A loop leucine, ringed by aromatic, aliphatic and polar side chains of the binder, was the most distinctive residue of this site. The target was a eukaryotic protein containing a calcium/calmodulin-dependent protein kinase II association domain. All structures and binding outcomes described here were computed predictions, not measurements.

Target sequence: MSITSDHEMYQHIVHDVMKANYELLEAIARNDWVSYEKYVDSTITCFEPEAAGHLIEGTDFHKFYFQQSASSATAKKNKSILASPSHLLPHSETTPSCLNTMARPHVRLLGQHAAVVSYVRLVQFVSENGAVQVKQYEETRIWQNKNMDGWRNVHMHRSQIGTSE

Starting minibinder, 90 residues: GRFRFSDEDREFIFQAMEAAGGKDREAVDLVFDALEEADRDGEIEIDPSDLDLRSMIQLFFEVFREGDTPEQMRETARRAYRRLRRERRR

Predicted complex (target, then binder):
């Protein structure tokens, strides 16, 4: 009789949810909405730093940023001040010089079908000066694997720690 | 000050606020008008180099969280803009 031990199954579940979280961050970095939507529940709830005090529901707010990232590349001759963001934002993290790192990640399983993933997210990019800049965020993401359909992010809380200075 | 936000700037913020939970265009325009009036009155000084999309979205969320009347929105917008400017400083 071949049985995976509880510890081995537990370690596989941790690995799978960590992989999903990594792939979600990579989808964000490359501005890949299709992959992002694969790893996010349509009813996700989010706290974002710019929307402090307001719980964002659903994916429309993030879809807006994915769309703005694509539009900024084509609208550079536009005179709009707000169409040309000047500091690192989730959508600006799709430039070729952008790297995402999950520093010191932690996974807490809530049974076999839910998990809390916590980490410091390091976003590294090259500024217009040629200097390497690092932005840091604390992220907590709650994941579910309903009906064995795959891991989906159902809640996210992101706080900005600061910039490197 | 004579600073004016473009129609495109107003549209970008409206789309963001609508996507976040449904503030209507009239509410967004009231906040922009309050900022322009405060700049014209000398109560704030709008510098385009201090602005970006996320900082402006943050300002609008602060204003909508704290007040619904035009007077409340004007006062909150001034305070939030001053905070935005301080955070831009080194």
């Amino acid at each position: 009789m071949s049985i995976t031990s509880d510890h081995e199954m537990y370690q596989h579940i941790v690995h799978d949810v960590m992989k999903a979280n990594y792939e979600l961050l990579e989808a964000i970095a490359r501005n890949d909405w299709v992959s992002y939507e694969k790893y996010v529940d349509s009813t996700i709830t989010c706290f974002e730093p710019e929307a402090a005090g307001h719980l964002i529901e659903g994916t429309d707010f993030h879809k807006f940023y994915f769309q703005q990232s694509a539009s900024s590349a084509t609208a550079k001759k536009n005179k709009s001040i707000l169409a040309s963001p000047s500091h690192l934002l989730p959508h600006s993290e799709t430039t070729p010089s952008c790297l995402n790192t999950m520093a010191r990640p932690h996974v807490r399983l809530l049974g076999q079908h839910a998990a809390v993933v916590s980490y410091v997210r390091l976003v590294q990019f090259v500024s217009e000066n040629g200097a390497v800049q690092v932005k840091q965020y604390e992220e907590t993401r709650i994941w579910q694997n309903k009906n064995m359909d795959g891991w989906r992010n159902v809640h996210m809380h992101r706080s900005q720690i600061g910039t490197s200075e | 000050g004579r600073f004016r936000f473009s129609d495109e700037d107003r549209e970008f913020i409206f789309q963001a606020m609508e996507a976040a939970g449904g503030k209507d265009r009239e509410a967004v325009d009231l906040v922009f008008d309050a900022l322009e009036e405060a700049d014209r009155d000398g109560e704030i000084e709008i510098d385009p180099s201090d602005l970006d999309l996320r900082s402006m979205i943050q300002l609008f969320f602060e204003v909508f969280r704290e007040g619904d009347t035009p007077e409340q929105m004007r006062e909150t917008a001034r305070r939030a803009y001053r905070r935005l400017r301080r955070e831009r400083r080194r």

The binder met the target mainly through its first and third helices. These covered the target's loop around that leucine, Leu82, a helical face bearing Phe61, Phe64 and Tyr65, and the stretch from Glu50 to His54. Both chains had a phenylalanine at position 61.

The first round combined two replacements in the binder, aspartate 9 to serine and glutamine 15 to glutamate, and predicted binding was greatly reduced. On the first helix, Asp9 had hydrogen-bonded to the target's Ser80 and the backbone of Ile81 and Leu82, while Gln15 had rested on the target's Phe64. The variant could not be placed reliably. Serine may have been too short to reach the loop, although this round did not separate the two replacements.

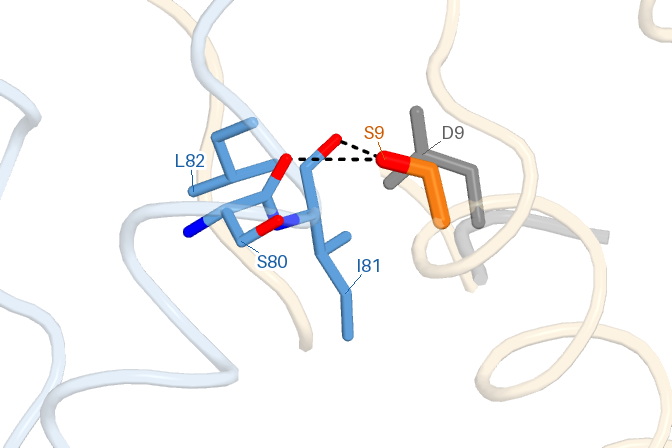
Aspartate 9 to serine near target Ser80, Ile81 and Leu82, with the old side chain gray, the new one orange and target residues blue. Each close-up shows one of several predicted models, with close polar atoms joined by dashes; the description keeps to bonds found in a majority of the models.

Alanine 20 to glutamate, in the second round, was predicted to be very harmful. Ala20, on the first helix, had lain against the target's Phe61, its backbone hydrogen-bonded to the target's His54. No dependable arrangement of the complex emerged with glutamate, suggesting that a long, charged side chain did not fit so near the aromatic ring.

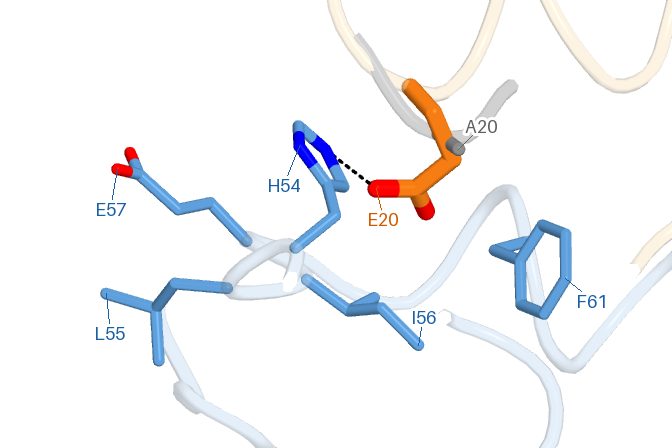
Alanine 20 to glutamate, with target His54, Ile56, Glu57 and Phe61.

The third round changed the binder's phenylalanine 61 to valine, and the variant was expected to be a much weaker binder. From the third helix, the ring had touched the target's Ala51, His54 and Phe61. With valine the binding mode became uncertain, probably because a short, branched side chain could not span those residues.

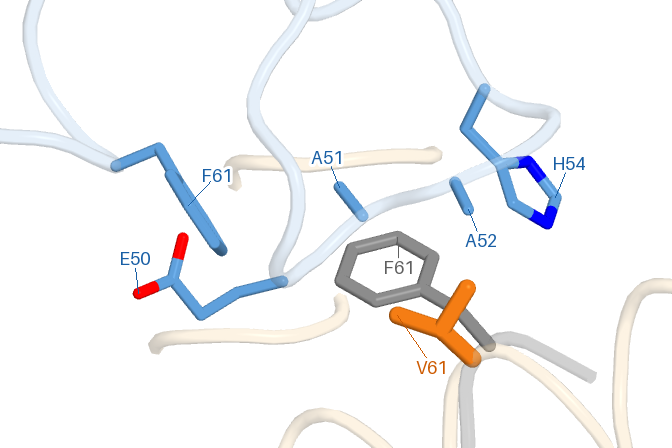
Binder phenylalanine 61 to valine, with target Ala51, His54 and Phe61.

In the fourth round, alanine 16 to serine was predicted to impair binding severely. The methyl group of Ala16, on the first helix, had sat against the target's Phe64, and the variant found no convincing position. Burying a hydroxyl without a hydrogen-bonding partner is costly, which may explain the large effect of so small a change.

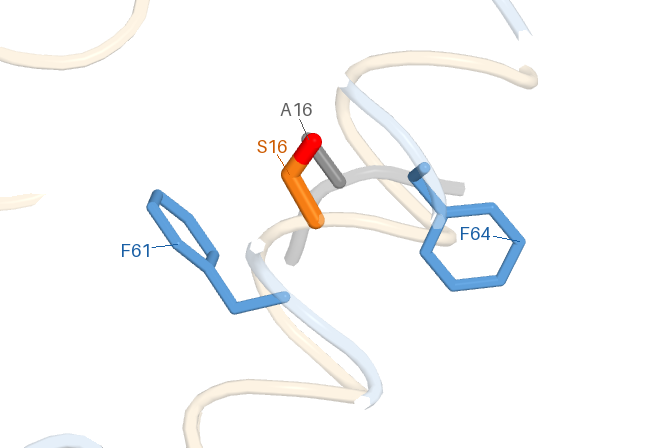
Alanine 16 to serine, with target Phe61 and Phe64.

Changing the binder's phenylalanine 61 to aspartate in the fifth round was expected to hurt badly. No trustworthy complex was obtained. A short carboxylate was presumably a poor substitute for a ring against the target's Ala51, His54 and Phe61, especially with the target's Glu50 nearby. The starting design remained the running best.

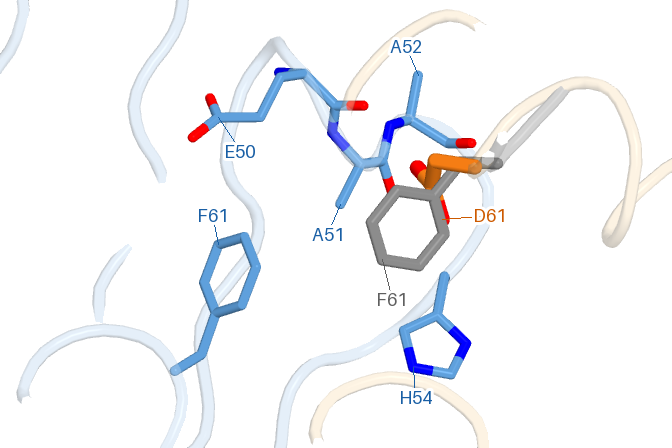
Binder phenylalanine 61 to aspartate, overlaid on the earlier design's pose, with target Glu50, Ala51, His54 and Phe61.

The sixth round paired glutamine 15 to glutamate with glutamine 58 to arginine, and predicted binding was improved. Both positions kept their target partners, Phe64 for residue 15 and Glu50 for residue 58, and the binder's Glu8 gained a contact with the target's Lys79. Arginine on the third helix may have complemented the charge of Glu50, but it formed no salt bridge, and neither replacement could be credited alone. The result also pointed to Ser9 as the likelier problem in the first round. Both replacements were carried forward.

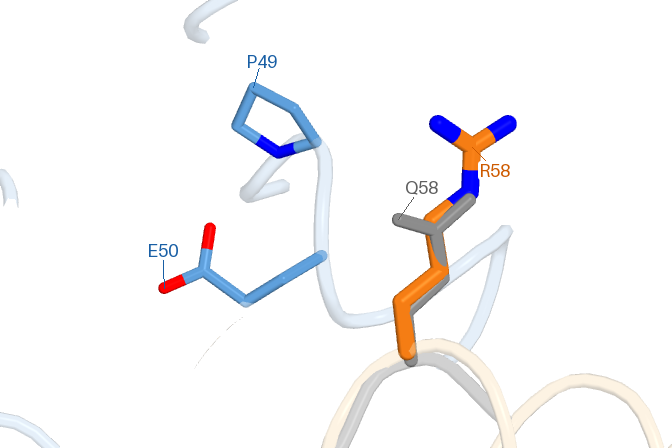
Glutamine 58 to arginine, with target Pro49 and Glu50.

Phenylalanine 12 to leucine, in the seventh round, was predicted to be helpful. On the first helix, leucine retained the ring's contacts with the target's Gln68, Leu82 and Ala83 and also reached Phe64, although a backbone hydrogen bond between the binder's Ala19 and the target's Phe61 was lost. The smaller, nonplanar side chain may have settled more easily between the target's helix and loop. Leu12 joined the running best.

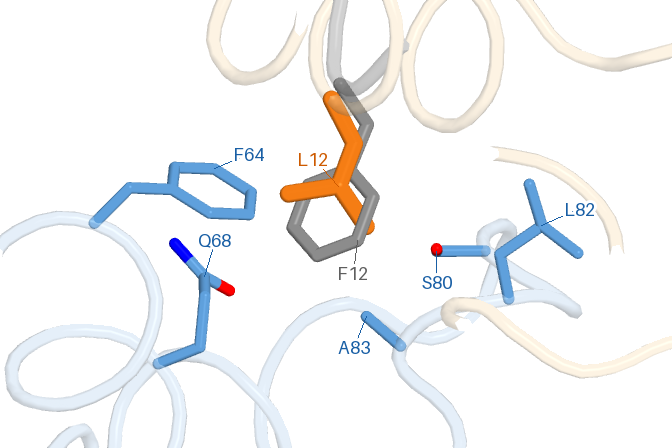
Phenylalanine 12 to leucine, with target Phe64, Gln68, Leu82 and Ala83.

After aspartate 52 to glutamine in the eighth round, predicted binding was essentially unchanged. In the running best, this loop aspartate only grazed the target's Leu82. Glutamine leaned on the target's His87, and the binder's Leu53 gained a backbone hydrogen bond to that histidine. These added contacts brought no evident benefit, and Asp52 stayed.

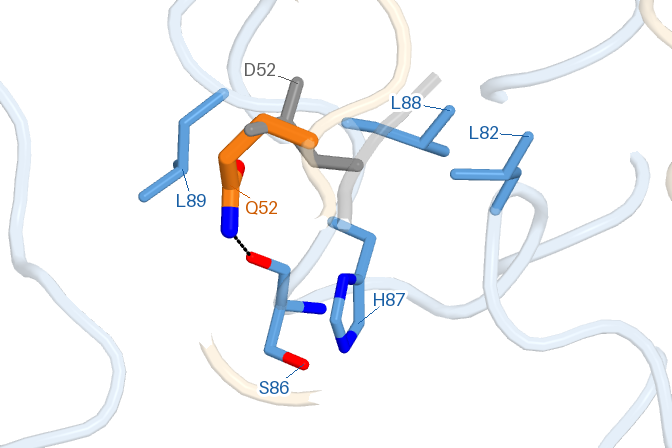
Aspartate 52 to glutamine, with target Leu82, Ser86, His87, Leu88 and Leu89.

The ninth round, arginine 65 to serine with glutamate 87 to glutamine, was predicted to be harmless. Arg65, on the third helix, had hydrogen-bonded to the backbone of the target's Ala52, whereas serine made no lasting contact. Binder residue 87, on the fourth helix, had no steady partner in either form. The arginine's bond thus appeared dispensable, but neither replacement was adopted.

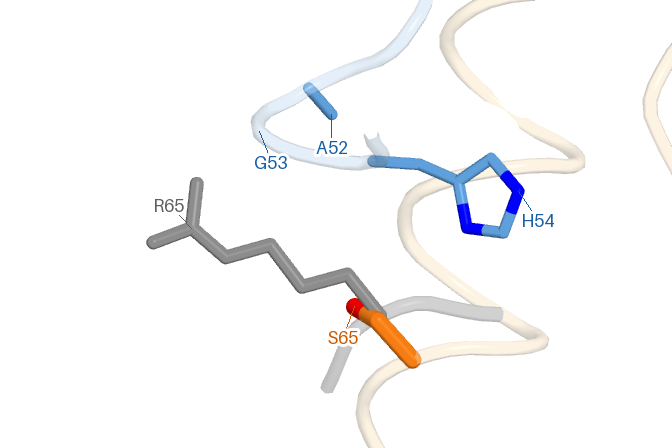
Arginine 65 to serine, with target Ala52, Gly53 and His54.

In the tenth round, glycine 22 to leucine was expected to help. The glycine, in a loop after the first helix, had made no persistent contact, but leucine lay against the target's His54. It plausibly covered more of an imidazole ring already flanked by the binder's Ala20 and Phe61. This variant became the running best.

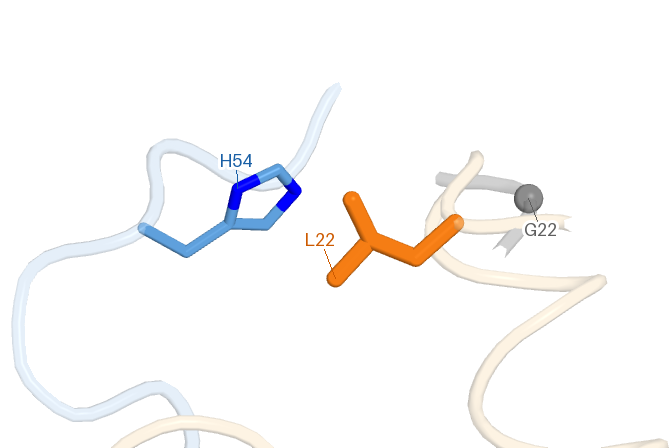
Glycine 22 to leucine, with target His54.

Alanine 20 to glycine left predicted binding about the same in the eleventh round. Alanine's hydrogen bond to the target's His54 and its packing against the target's Phe61 gave way to faint contacts with that phenylalanine and Ile56. The binder's Phe61 lost touch with the target's Glu50 but gained a backbone hydrogen bond to His54, which the binder's Arg65 now also met. These shifts may have offset the loss. Ala20 was retained.

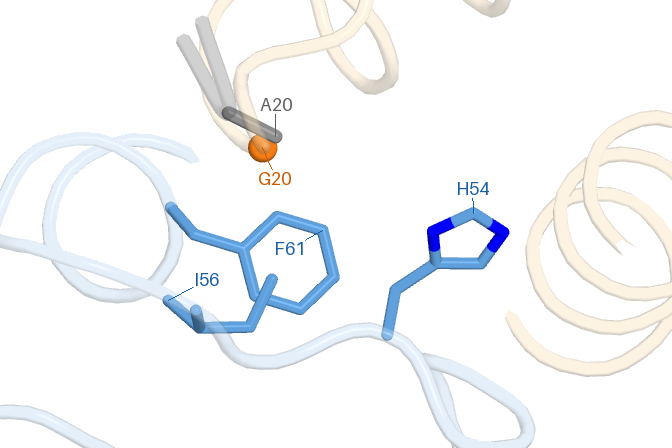
Alanine 20 to glycine, with target His54, Ile56 and Phe61.

The twelfth round repeated aspartate 52 to glutamine, now alongside Leu22, and it was expected neither to help nor to hurt. Aspartate had brushed the target's Leu82, and glutamine brushed both Leu82 and His87. The binder's Leu51 and Leu53 lost their respective contacts with the target's Ile81 and Leu82. Position 52 seemed peripheral, and the running best stood.

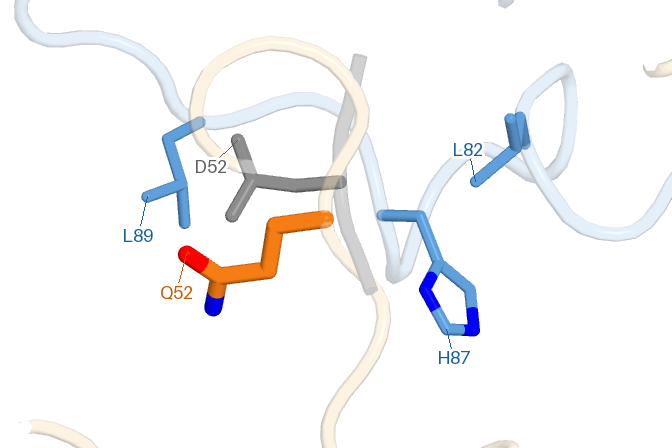
Aspartate 52 to glutamine, with target Leu82, His87 and Leu89.

Glutamate 8 to alanine, in the thirteenth round, was predicted to be harmless. Early in the first helix, glutamate had only skimmed the target's Lys79 and Ser80, while alanine nestled against Ser80. Any attraction between the carboxylate and the lysine apparently counted for little. The replacement was not kept.

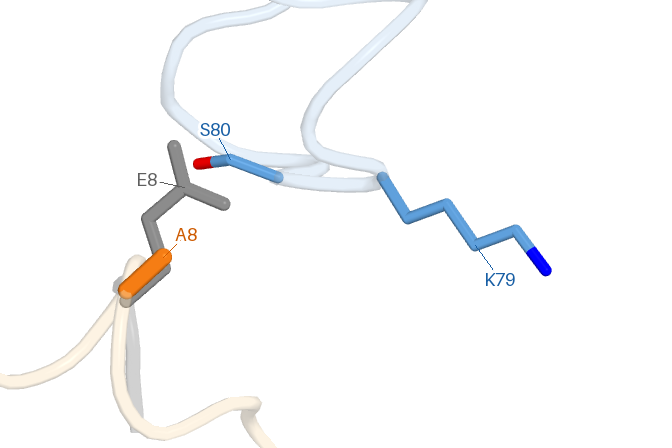
Glutamate 8 to alanine, with target Lys79 and Ser80.

With aspartate 9 to histidine in the fourteenth round, predicted binding was roughly unchanged. Histidine preserved the hydrogen bond to the target's Ser80 and the contact with Leu82, but not the bonds to the loop's backbone. The binder's Leu12 and Leu53 also parted from the target's Ala83 and Leu82, respectively. A polar side chain long enough to reach the loop may therefore have sufficed, even without a negative charge. Asp9 remained in place.

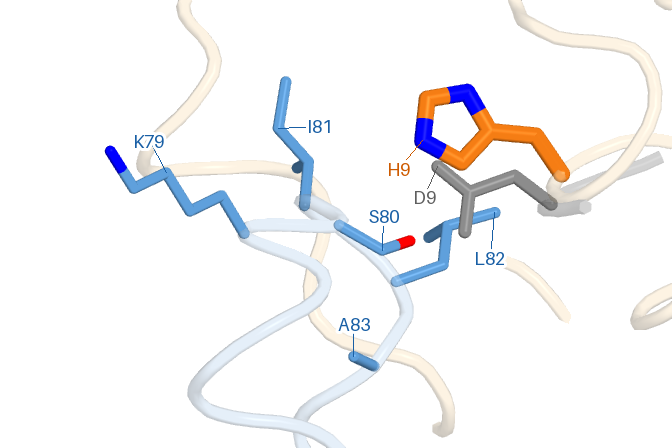
Aspartate 9 to histidine, with the target loop from Lys79 to Ala83.

The fifteenth round changed the binder's phenylalanine 61 to tryptophan, which was predicted to impair binding greatly. Phenylalanine had by then touched the target's Glu50, Ala51, His54, Ile56 and Phe61, but tryptophan kept only Ala51 and His54. The binder's Leu22 came away from His54, and its Arg65 from the target's Ala52. New contacts from the binder's Ala19 and Ile57 did not compensate. The indole was probably too bulky for this spot, and it was not adopted.

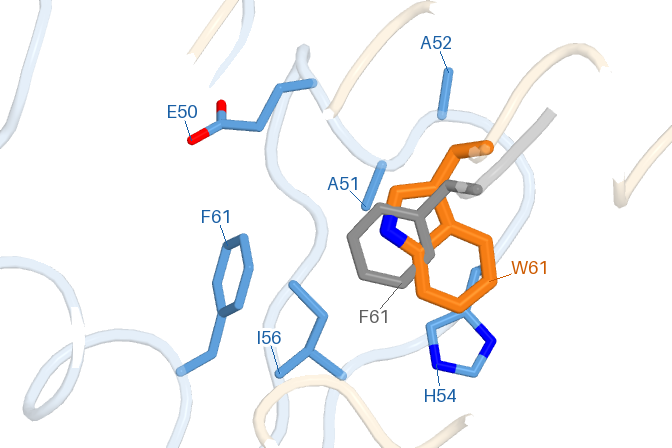
Binder phenylalanine 61 to tryptophan, with target Glu50, Ala51, His54, Ile56 and Phe61.

The sixteenth round combined leucine 12 to phenylalanine with phenylalanine 61 to alanine, giving a design expected to be a far weaker binder. Phe12 touched the same target residues as Leu12. Ala61 met only the target's Ala51 and, through a backbone hydrogen bond, His54. The binder's Glu15, Ala20 and Leu51 also lost contacts, while Ile57 reached the target's Glu50. Removing the ring at 61 was a likely cause, but the reversal at 12 may have contributed.

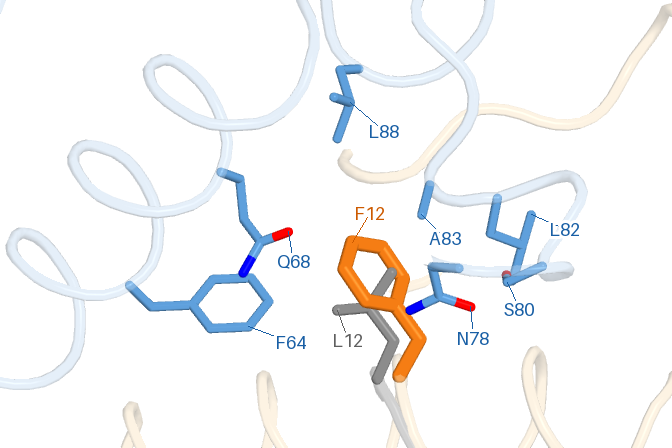
Leucine 12 to phenylalanine, with target Phe64, Gln68, Leu82 and Ala83.

The best design overall came from the tenth round. It carried Leu12, Glu15, Leu22 and Arg58, had a confidently modelled interface, and was predicted to bind far better than the start.

Final sequence: GRFRFSDEDRELIFEAMEAAGLKDREAVDLVFDALEEADRDGEIEIDPSDLDLRSMIRLFFEVFREGDTPEQMRETARRAYRRLRRERRR

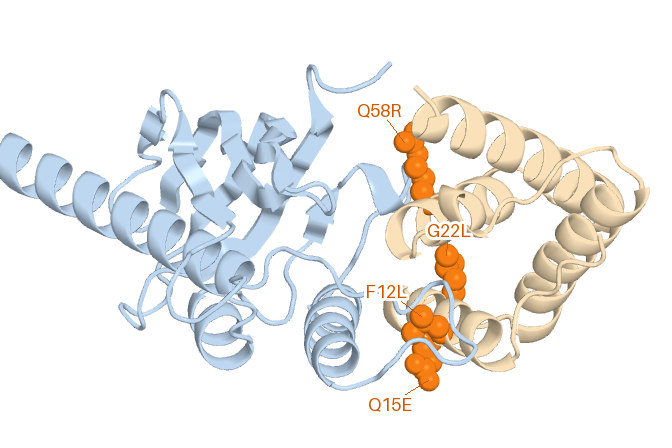
The final complex, with the target pale blue, the binder pale orange and side chains that differ from the start as orange spheres.

The predictions favored closely fitted nonpolar side chains over the target's aromatic residues. Binder position 61 did best with phenylalanine, while smaller, charged or bulkier substitutes all appeared in much poorer designs. Leucine was preferred at 12, between the target's Phe64 and Leu82, and at 22, against its His54. Position 16 favored alanine over serine, and position 20 accepted alanine or glycine but not glutamate.

Around this core, the predictions favored aspartate or histidine at 9, able to reach the target's Ser80, and arginine at 58 beside the target's Glu50, tested only together with glutamate at 15. Binder positions 8, 52, 65 and 87 tolerated what was tried. The changes to avoid were polar or charged groups against the target's phenylalanines, a different size of side chain at 61 and, probably, a shorter one at 9.